Biochemist: The target is glutathione S-transferase 1-1 from Neoptera: MDFYYLPGSAPCRSVLLTAKNLGIELNKKLLNLMAGEHLTPEFLKINPQHTIPTLVDDGFALWESRAILVYLVEKYGKDDALFPKCPKKQAVVNQRLYFDMGTLYKSLADYYYPQIFAKQPADPELYKKIEVAFDFLNTFLEGNNYVAGDQLTVADLAILASVSTFEVLKFDFSKYANVARWYENAKKIPGWDENWEGCLEFKKFLD

The starting nanobody, numbered sequentially along its chain, is: DVQLVESGGGLVQPGGSLRLSCAASESIFSWLVMAWYRQGPGEQRELVAVIIPGIWENYADSVKGRFTISRDNAKNMVYLLMSNLRPEDTAVYYCNRGGKDPWGQGTQVTVSS

In silico complex, binder last:
């Protein structure tokens, strides 16, 4: 199955982490945004939103990384560990995926992207939103080894890609003790080295 | 050397609309970030809108819901569609690749009541 991506993109890295933890191979297709490959008529027929990551599985096109994670587990998982079928457990996994999209990663993009890509000064109010997001994440991890409960799920893989991006941007989350504990254990998850290499690719935009 | 040429500015009444255009002398397909900035009299240049296709699009709070950035890679053009214009939108508008040299001469937008 074809996977259109950039290694520096946290949403793309969450898909790579999920594929590694499922033991499946992706036909990785680097999408050269610099050459406008995501805007060609050919790519727009695949994904009219022209975003990455984009997956094509036997003619089935899907984008939105957090939807791709769920799709991969449900179709190719040997069991339901990474996306439990229990309605209450599954609801919490989805809740954490939406938290990552709308609160955690959004706070990263809102604060850092203007500085990196548009030479804007740091905004202290947007920095406070990062702190609020990490306070919530720390709360979710109180008494839990994983972000959605007692087992590893796609929510951990998505949030790991986001949190490692914060680390490479030098955000200090050490005061959030539960996050720090979780993160050190998460570095042992299969695919961590590839994820960190992607963070270093993203870091190149800082200069 | 790359040149950026802004056009489409002018005098407009409050509530009116304008579409600004930006032409680059060379292909912009390799330019990941394109943005519009503006500078009012005695003010510093400020970001108005930014687009990284497929990744990120953002607007200054003062223009959200009224301005739309877009680009047409086939025509090598970047646009700023401005609607419901206000006197405080009066400025010289510049397109740019994320705050990096070179800058064009800009295009003047004047909103007068």
């Amino acid at each position: 199955m074809d996977f259109y991506y950039l290694p520096g993109s946290a949403p793309c890295r969450s898909v790579l982490l999920t594929a590694k933890n499922l033991g499946i191979e992706l036909n990785k297709k680097l999408l050269n945004l610099m050459a406008g490959e995501h805007l060609t008529p050919e790519f727009l027929k695949i994904n009219p939103q022209h975003t990455i990551p984009t997956l094509v599985d036997d003619g089935f096109a899907l984008w939105e990384s957090r939807a791709i994670l769920v799709y991969l587990v449900e179709k190719y998982g040997k069991d339901d560990a990474l996306f439990p079928k229990c309605p209450k457990k599954q609801a919490v996994v989805n809740q954490r995926l939406y938290f990552d999209m709308g609160t955690l990663y959004k706070s990263l993009a809102d604060y850092y992207y203007p500085q990196i890509f548009a030479k804007q000064p740091a905004d202290p109010e947007l920095y406070k939103k990062i702190e609020v997001a990490f306070d919530f994440l720390n709360t979710f991890l109180e008494g839990n080894n994983y972000v959605a409960g007692d087992q590893l799920t796609v929510a951990d893989l998505a949030i790991l890609a986001s949190v490692s991006t914060f680390e490479v941007l030098k955000f200090d989350f050490s005061k959030y003790a539960n996050v720090a504990r979780w993160y050190e254990n998460a570095k042992k998850i299969p695919g961590w080295d590839e994820n960190w290499e992607g963070c270093l690719e993203f870091k190149k935009f800082l200069d | 050397d790359v040149q950026l040429v802004e056009s489409g500015g002018g005098l407009v009444q409050p509530g009116g609309s304008l579409r600004l255009s930006c032409a680059a002398s060379e292909s912009i397909f390799s330019w990941l970030v394109m943005a519009w900035y503006r500078q009012g009299p005695g003010e510093q240049r400020e970001l108005v809108a930014v687009i990284i296709p497929g990744i990120w699009e953002n607007y200054a709070d003062s223009v959200k819901g009224r301005f739309t950035i877009s680009r047409d890679n086939a025509k090598n053009m970047v646009y700023l569609l401005m609607s419901n214009l206000r006197p405080e939108d009066t400025a010289v508008y510049y397109c740019n690749r994320g705050g990096k040299d070179p800058w064009g001469q800009g295009t003047q937008v004047t909103v007068s009541s």

Structural biologist: None of these binders has been made or assayed, so every structure and binding effect is a prediction.

Biochemist: The binder's Pro53, in CDR2, rests against the target's His38 and Leu39, with a backbone hydrogen bond to His38. What does p.Pro53Ser do to the strength of the complex?

Structural biologist: It is predicted to strengthen it, and this becomes the working design. Ser53 hydrogen-bonds to His38, while the binder's Ser30, Leu32 and Ile52 gain contact with the target's Ala35, Phe117 and Tyr113, respectively. A small polar side chain probably suits the histidine and lets the loops settle.

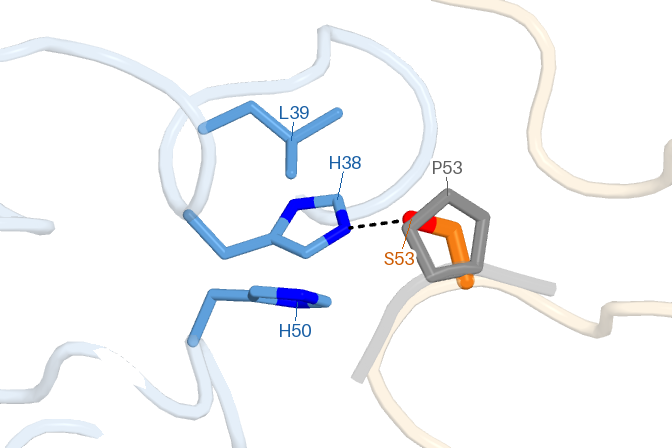
Position 53 in p.Pro53Ser, with the old side chain gray, the new one orange, and the target's His38, Leu39 and His50 blue. In every panel, a dashed line is a polar contact in that particular model; the text counts only contacts that most of the models share.

Biochemist: Trp56, also in CDR2, lies against the target's Ala109, Tyr113 and Pro114. Is the binder worse after p.Trp56Lys?

Structural biologist: Yes, predicted binding is far worse, and no reliable pose emerges. A flexible, charged lysine presumably cannot replace a broad ring on this largely nonpolar patch.

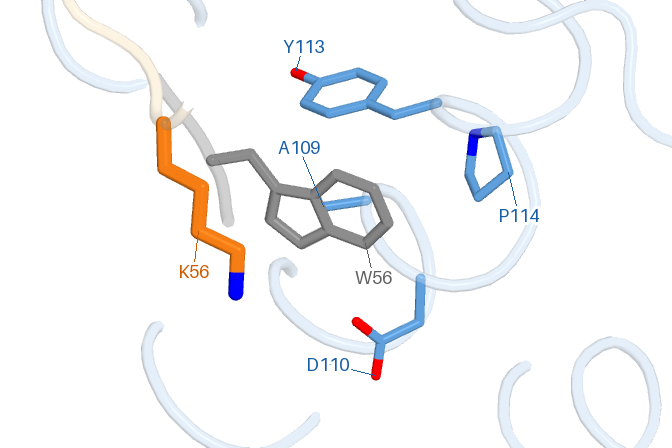
The p.Trp56Lys site beside the target's Ala109, Asp110, Tyr113 and Pro114.

Biochemist: Ser53 has its hydrogen bond to the target's His38. What would you expect from p.Ser53Arg?

Structural biologist: Expect much weaker binding. The model cannot place the binder with confidence, perhaps because arginine is too long to reproduce serine's bond.

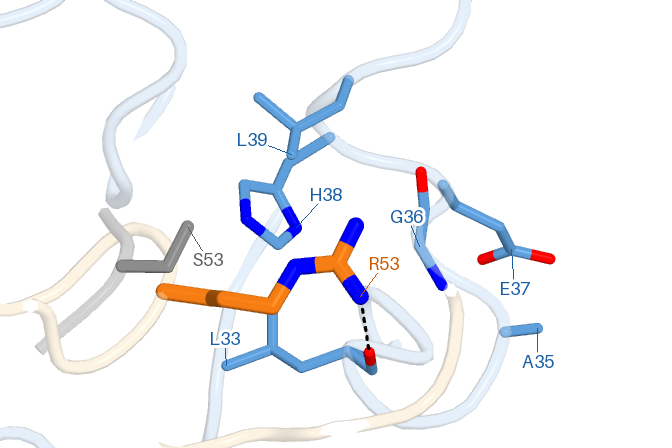
The p.Ser53Arg site with nearby target residues, including His38 and Leu39.

Biochemist: Phe29 in CDR1 leans on the target's Gly36 and Leu39, and Arg97 in CDR3 grazes its Phe117. Does p.Phe29Met/p.Arg97Tyr make a weaker binder?

Structural biologist: Yes, far weaker in the prediction, with no dependable binding arrangement. Both residues change together, so I cannot assign the loss to either.

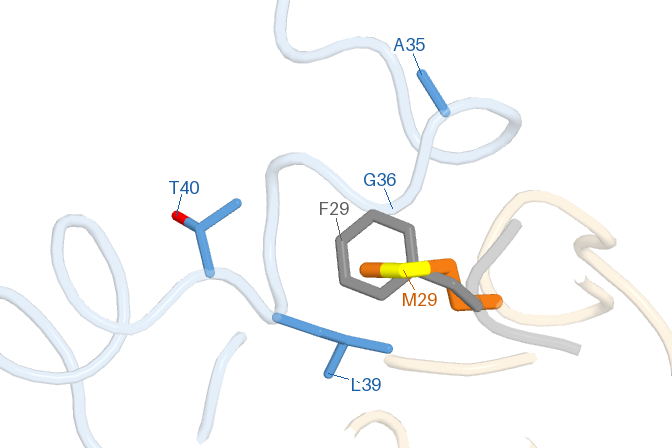
The p.Phe29Met site with the target's Ala35, Gly36, Leu39 and Thr40.

Biochemist: Could p.Ser53Tyr, replacing the serine bonded to the target's His38, cost the binder some grip?

Structural biologist: Yes, the predicted grip loosens greatly, and the pose becomes uncertain. Tyrosine keeps a hydroxyl, but its ring probably carries it too far out.

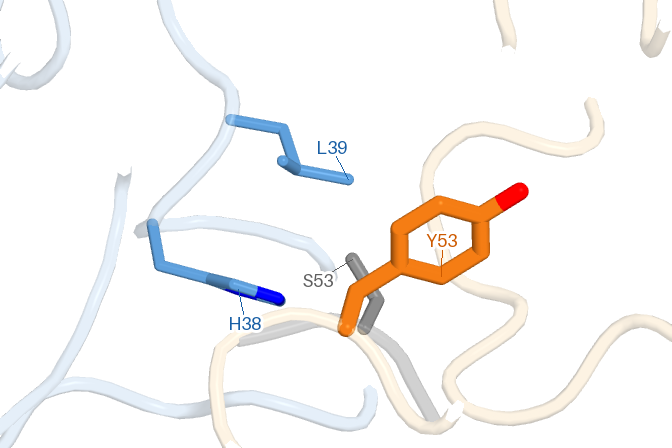
The p.Ser53Tyr site next to the target's His38 and Leu39.

Biochemist: What does p.Ser53Gly, removing that same partner of His38, do to the complex?

Structural biologist: It weakens it sharply in the model, leaving no trustworthy pose. Smallness alone seems insufficient: glycine lacks the hydroxyl and may make the loop too flexible.

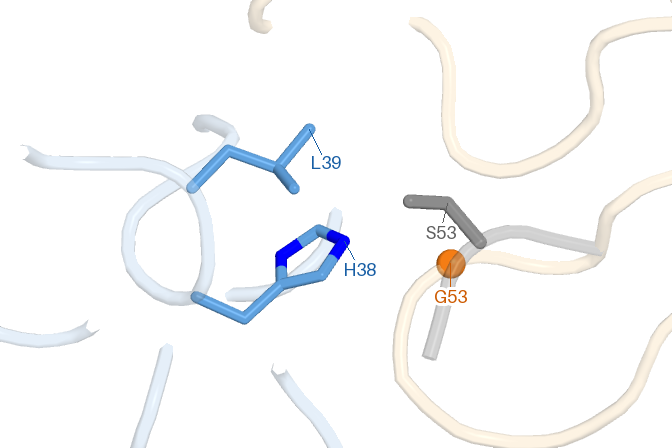
The p.Ser53Gly site next to the target's His38 and Leu39.

Biochemist: Ser30 in CDR1 touches the target's Ala35, and Ser53 bonds to its His38. Is p.Ser30Arg/p.Ser53Arg worse than the working design?

Structural biologist: Yes, it is predicted to bind worse. Arg30 only brushes the target's Met34 and Ala35, and Arg53 lies against His38 without the hydrogen bond, which may account for the loss. The contacts don't explain why the pair suffers less than Arg53 alone.

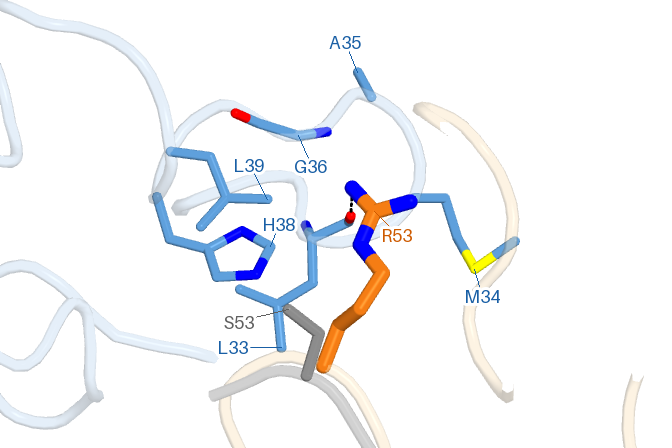
The p.Ser53Arg site in the double substitution, with target residues including Met34, Ala35 and His38.

Biochemist: Gly54 in CDR2 makes glancing contact with the target's His38, His50, Thr51 and Ile52. What would you expect from p.Gly54Asn?

Structural biologist: Expect far weaker binding, with no convincing placement of the binder. There may be no room for a side chain, or the loop may need glycine's backbone freedom.

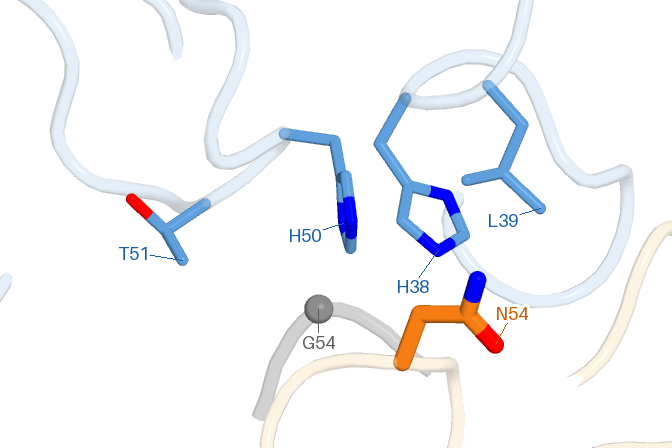
The p.Gly54Asn site among the target's His38, Leu39, His50 and Thr51.

Biochemist: Does p.Phe29Asn, replacing the ring that sits on the target's Gly36 and Leu39, weaken the binder?

Structural biologist: No, predicted binding is about the same, and the working design keeps Phe29. Asn29 only skims the target's Ala35 and Gly36, and the binder's Ser30 loses its contact with Ala35. That suggests these contacts contribute little.

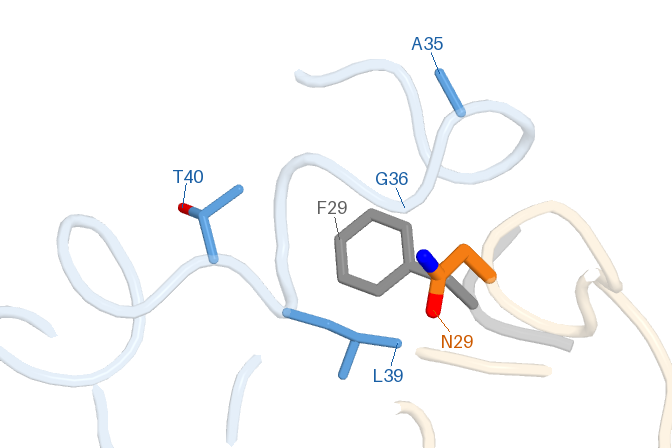
The p.Phe29Asn site with the target's Ala35, Gly36, Leu39 and Thr40.

Biochemist: Val33 in CDR1 presses against the target's Phe117. Could p.Val33Asp cost some grip?

Structural biologist: Yes, the modelled grip loosens drastically, and no reliable pose remains. Burying a carboxylate against a nonpolar ring would likely be costly.

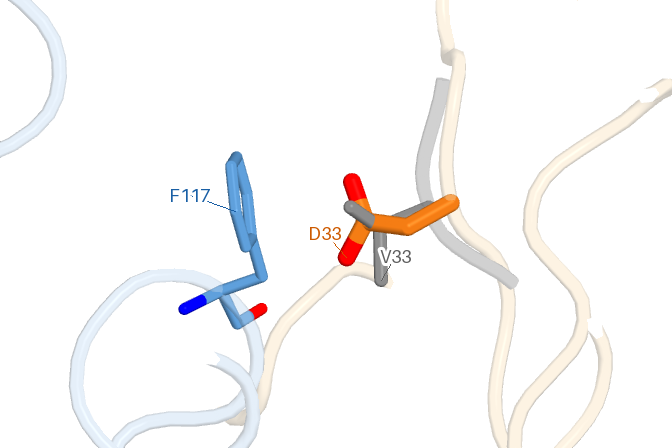
The p.Val33Asp variant laid onto the earlier design's pose, beside the target's Phe117.

Biochemist: In CDR3, Gly98 and Gly99 lightly touch the target's Ala118 and Lys119, and Gly98 also reaches Phe117. What does p.Gly98Gln/p.Gly99Asp do to the complex?

Structural biologist: It is predicted to weaken it greatly, leaving the pose unresolved. Added side chains may crowd the target or distort this short loop, though either substitution could be responsible.

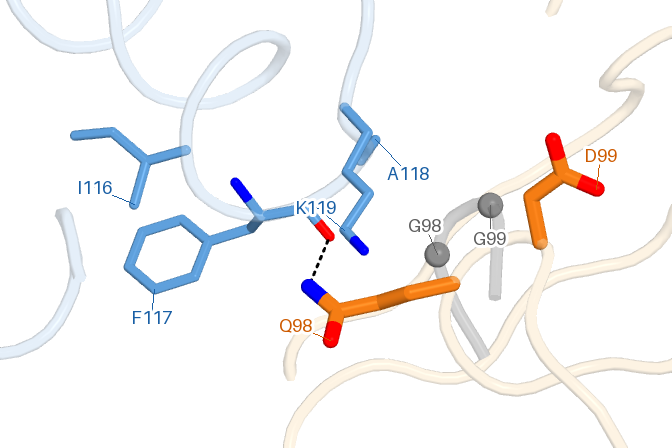
The p.Gly98Gln/p.Gly99Asp sites near the target's Ile116, Phe117, Ala118 and Lys119.

Biochemist: Ser53 bonds to the target's His38, and Lys100 in CDR3 grazes its Lys119. Is the binder worse after p.Ser53Gln/p.Lys100Glu?

Structural biologist: Yes, the prediction is worse. Gln53 contacts His38, Leu39 and His50, but bonds to His38 through its backbone. Glu100 still only grazes Lys119, despite the opposite charge. The binder's Phe29 gains the target's Thr40, while Leu32 loses Phe117. Losing serine's bond may matter, but the two effects cannot be separated.

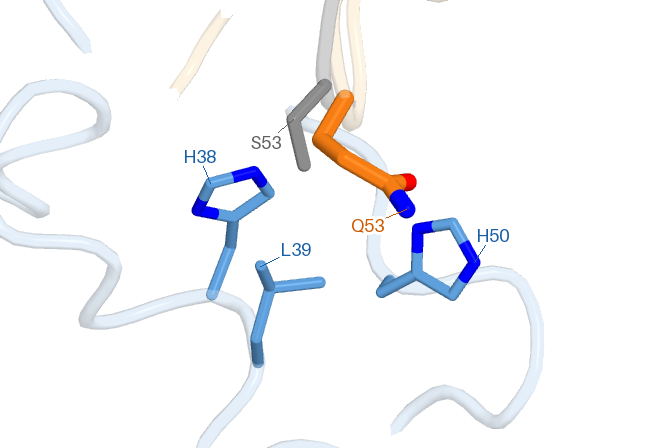
The p.Ser53Gln site with the target's His38, Leu39 and His50.

Biochemist: Leu32 in CDR1 sits against the target's Met34 and Phe117. What would you expect from p.Leu32Phe?

Structural biologist: Expect stronger binding, so it joins Ser53 in the working design. Phe32 keeps both contacts and adds the target's Leu33 and Phe205. The larger ring probably fills this hydrophobic space more fully.

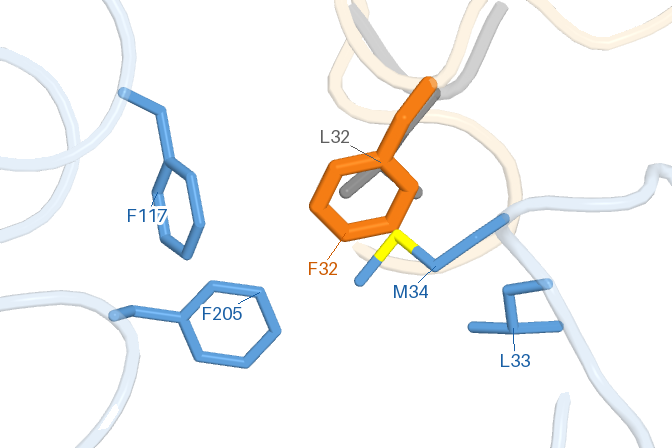
The p.Leu32Phe site among the target's Leu33, Met34, Phe117 and Phe205.

Biochemist: The binder's own Met34, in CDR1, has no steady target contact, and Asn58 in CDR2 just reaches the target's Asp110. Does p.Met34Leu/p.Asn58Gly make a weaker binder?

Structural biologist: No, a stronger one in the prediction, and both are carried forward. Neither new residue touches the target consistently, so contacts don't explain the gain, and neither can take the credit alone.

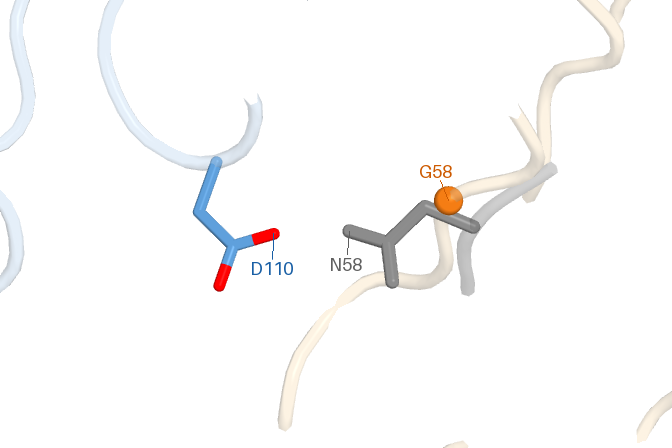
The p.Asn58Gly site near the target's Asp110.

Biochemist: Phe29 now rests on the target's Gly36, Leu39 and Thr40, and Ser53 still bonds to His38. Could p.Phe29Ser/p.Ser53Ala cost some grip?

Structural biologist: Yes, the predicted grip is far looser. Ser29 only brushes Gly36 and Leu39, and Ala53 touches His38 with just a backbone hydrogen bond. The binder's Trp56 gains a hydrogen bond to the target's Asp110, but Phe32 loses Phe205. Since position 29 tolerated asparagine, I suspect the missing hydroxyl at 53, though this step doesn't isolate it.

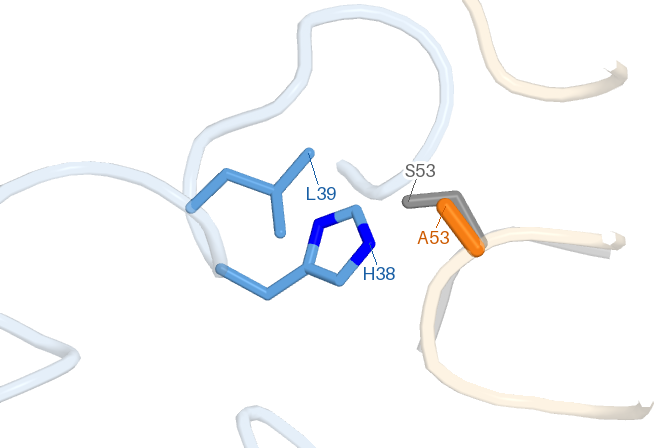
The p.Ser53Ala site beside the target's His38 and Leu39.

Biochemist: Which design is best overall?

Structural biologist: The one carrying p.Leu32Phe/p.Met34Leu/p.Pro53Ser/p.Asn58Gly, with a confidently modelled interface and far better predicted binding than the start: DVQLVESGGGLVQPGGSLRLSCAASESIFSWFVLAWYRQGPGEQRELVAVIISGIWEGYADSVKGRFTISRDNAKNMVYLLMSNLRPEDTAVYYCNRGGKDPWGQGTQVTVSS

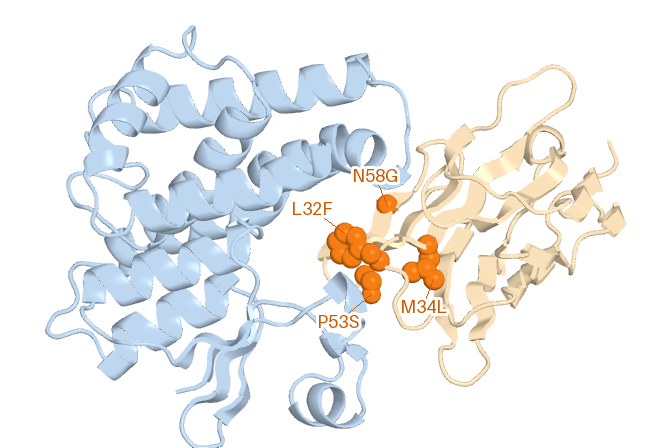
The whole final complex, with the target pale blue, the binder pale orange, and side chains that differ from the start as orange spheres.

Biochemist: What does this target want from a binder?

Structural biologist: The predictions favor nonpolar packing around the target's Phe117 and Tyr113. On the binder, that means an aromatic ring at 32, reaching the target's Leu33, Met34 and Phe205 as well, valine at 33, and tryptophan at 56 over Tyr113 and Pro114. The binder's Ile52 and Ile55 extend this surface, while framework Tyr37 and Leu47 meet the target's Ala118, though none of those four was varied.

At the target's His38, the predictions favor serine at binder position 53, small and able to hydrogen-bond, followed by glycine at 54. They also favor Leu34 with Gly58 as a pair, while position 29 looks more forgiving. They argue against aspartate at 33, lysine at 56, bulk or loss of the hydroxyl at 53, and replacing the glycines at 98 and 99 together.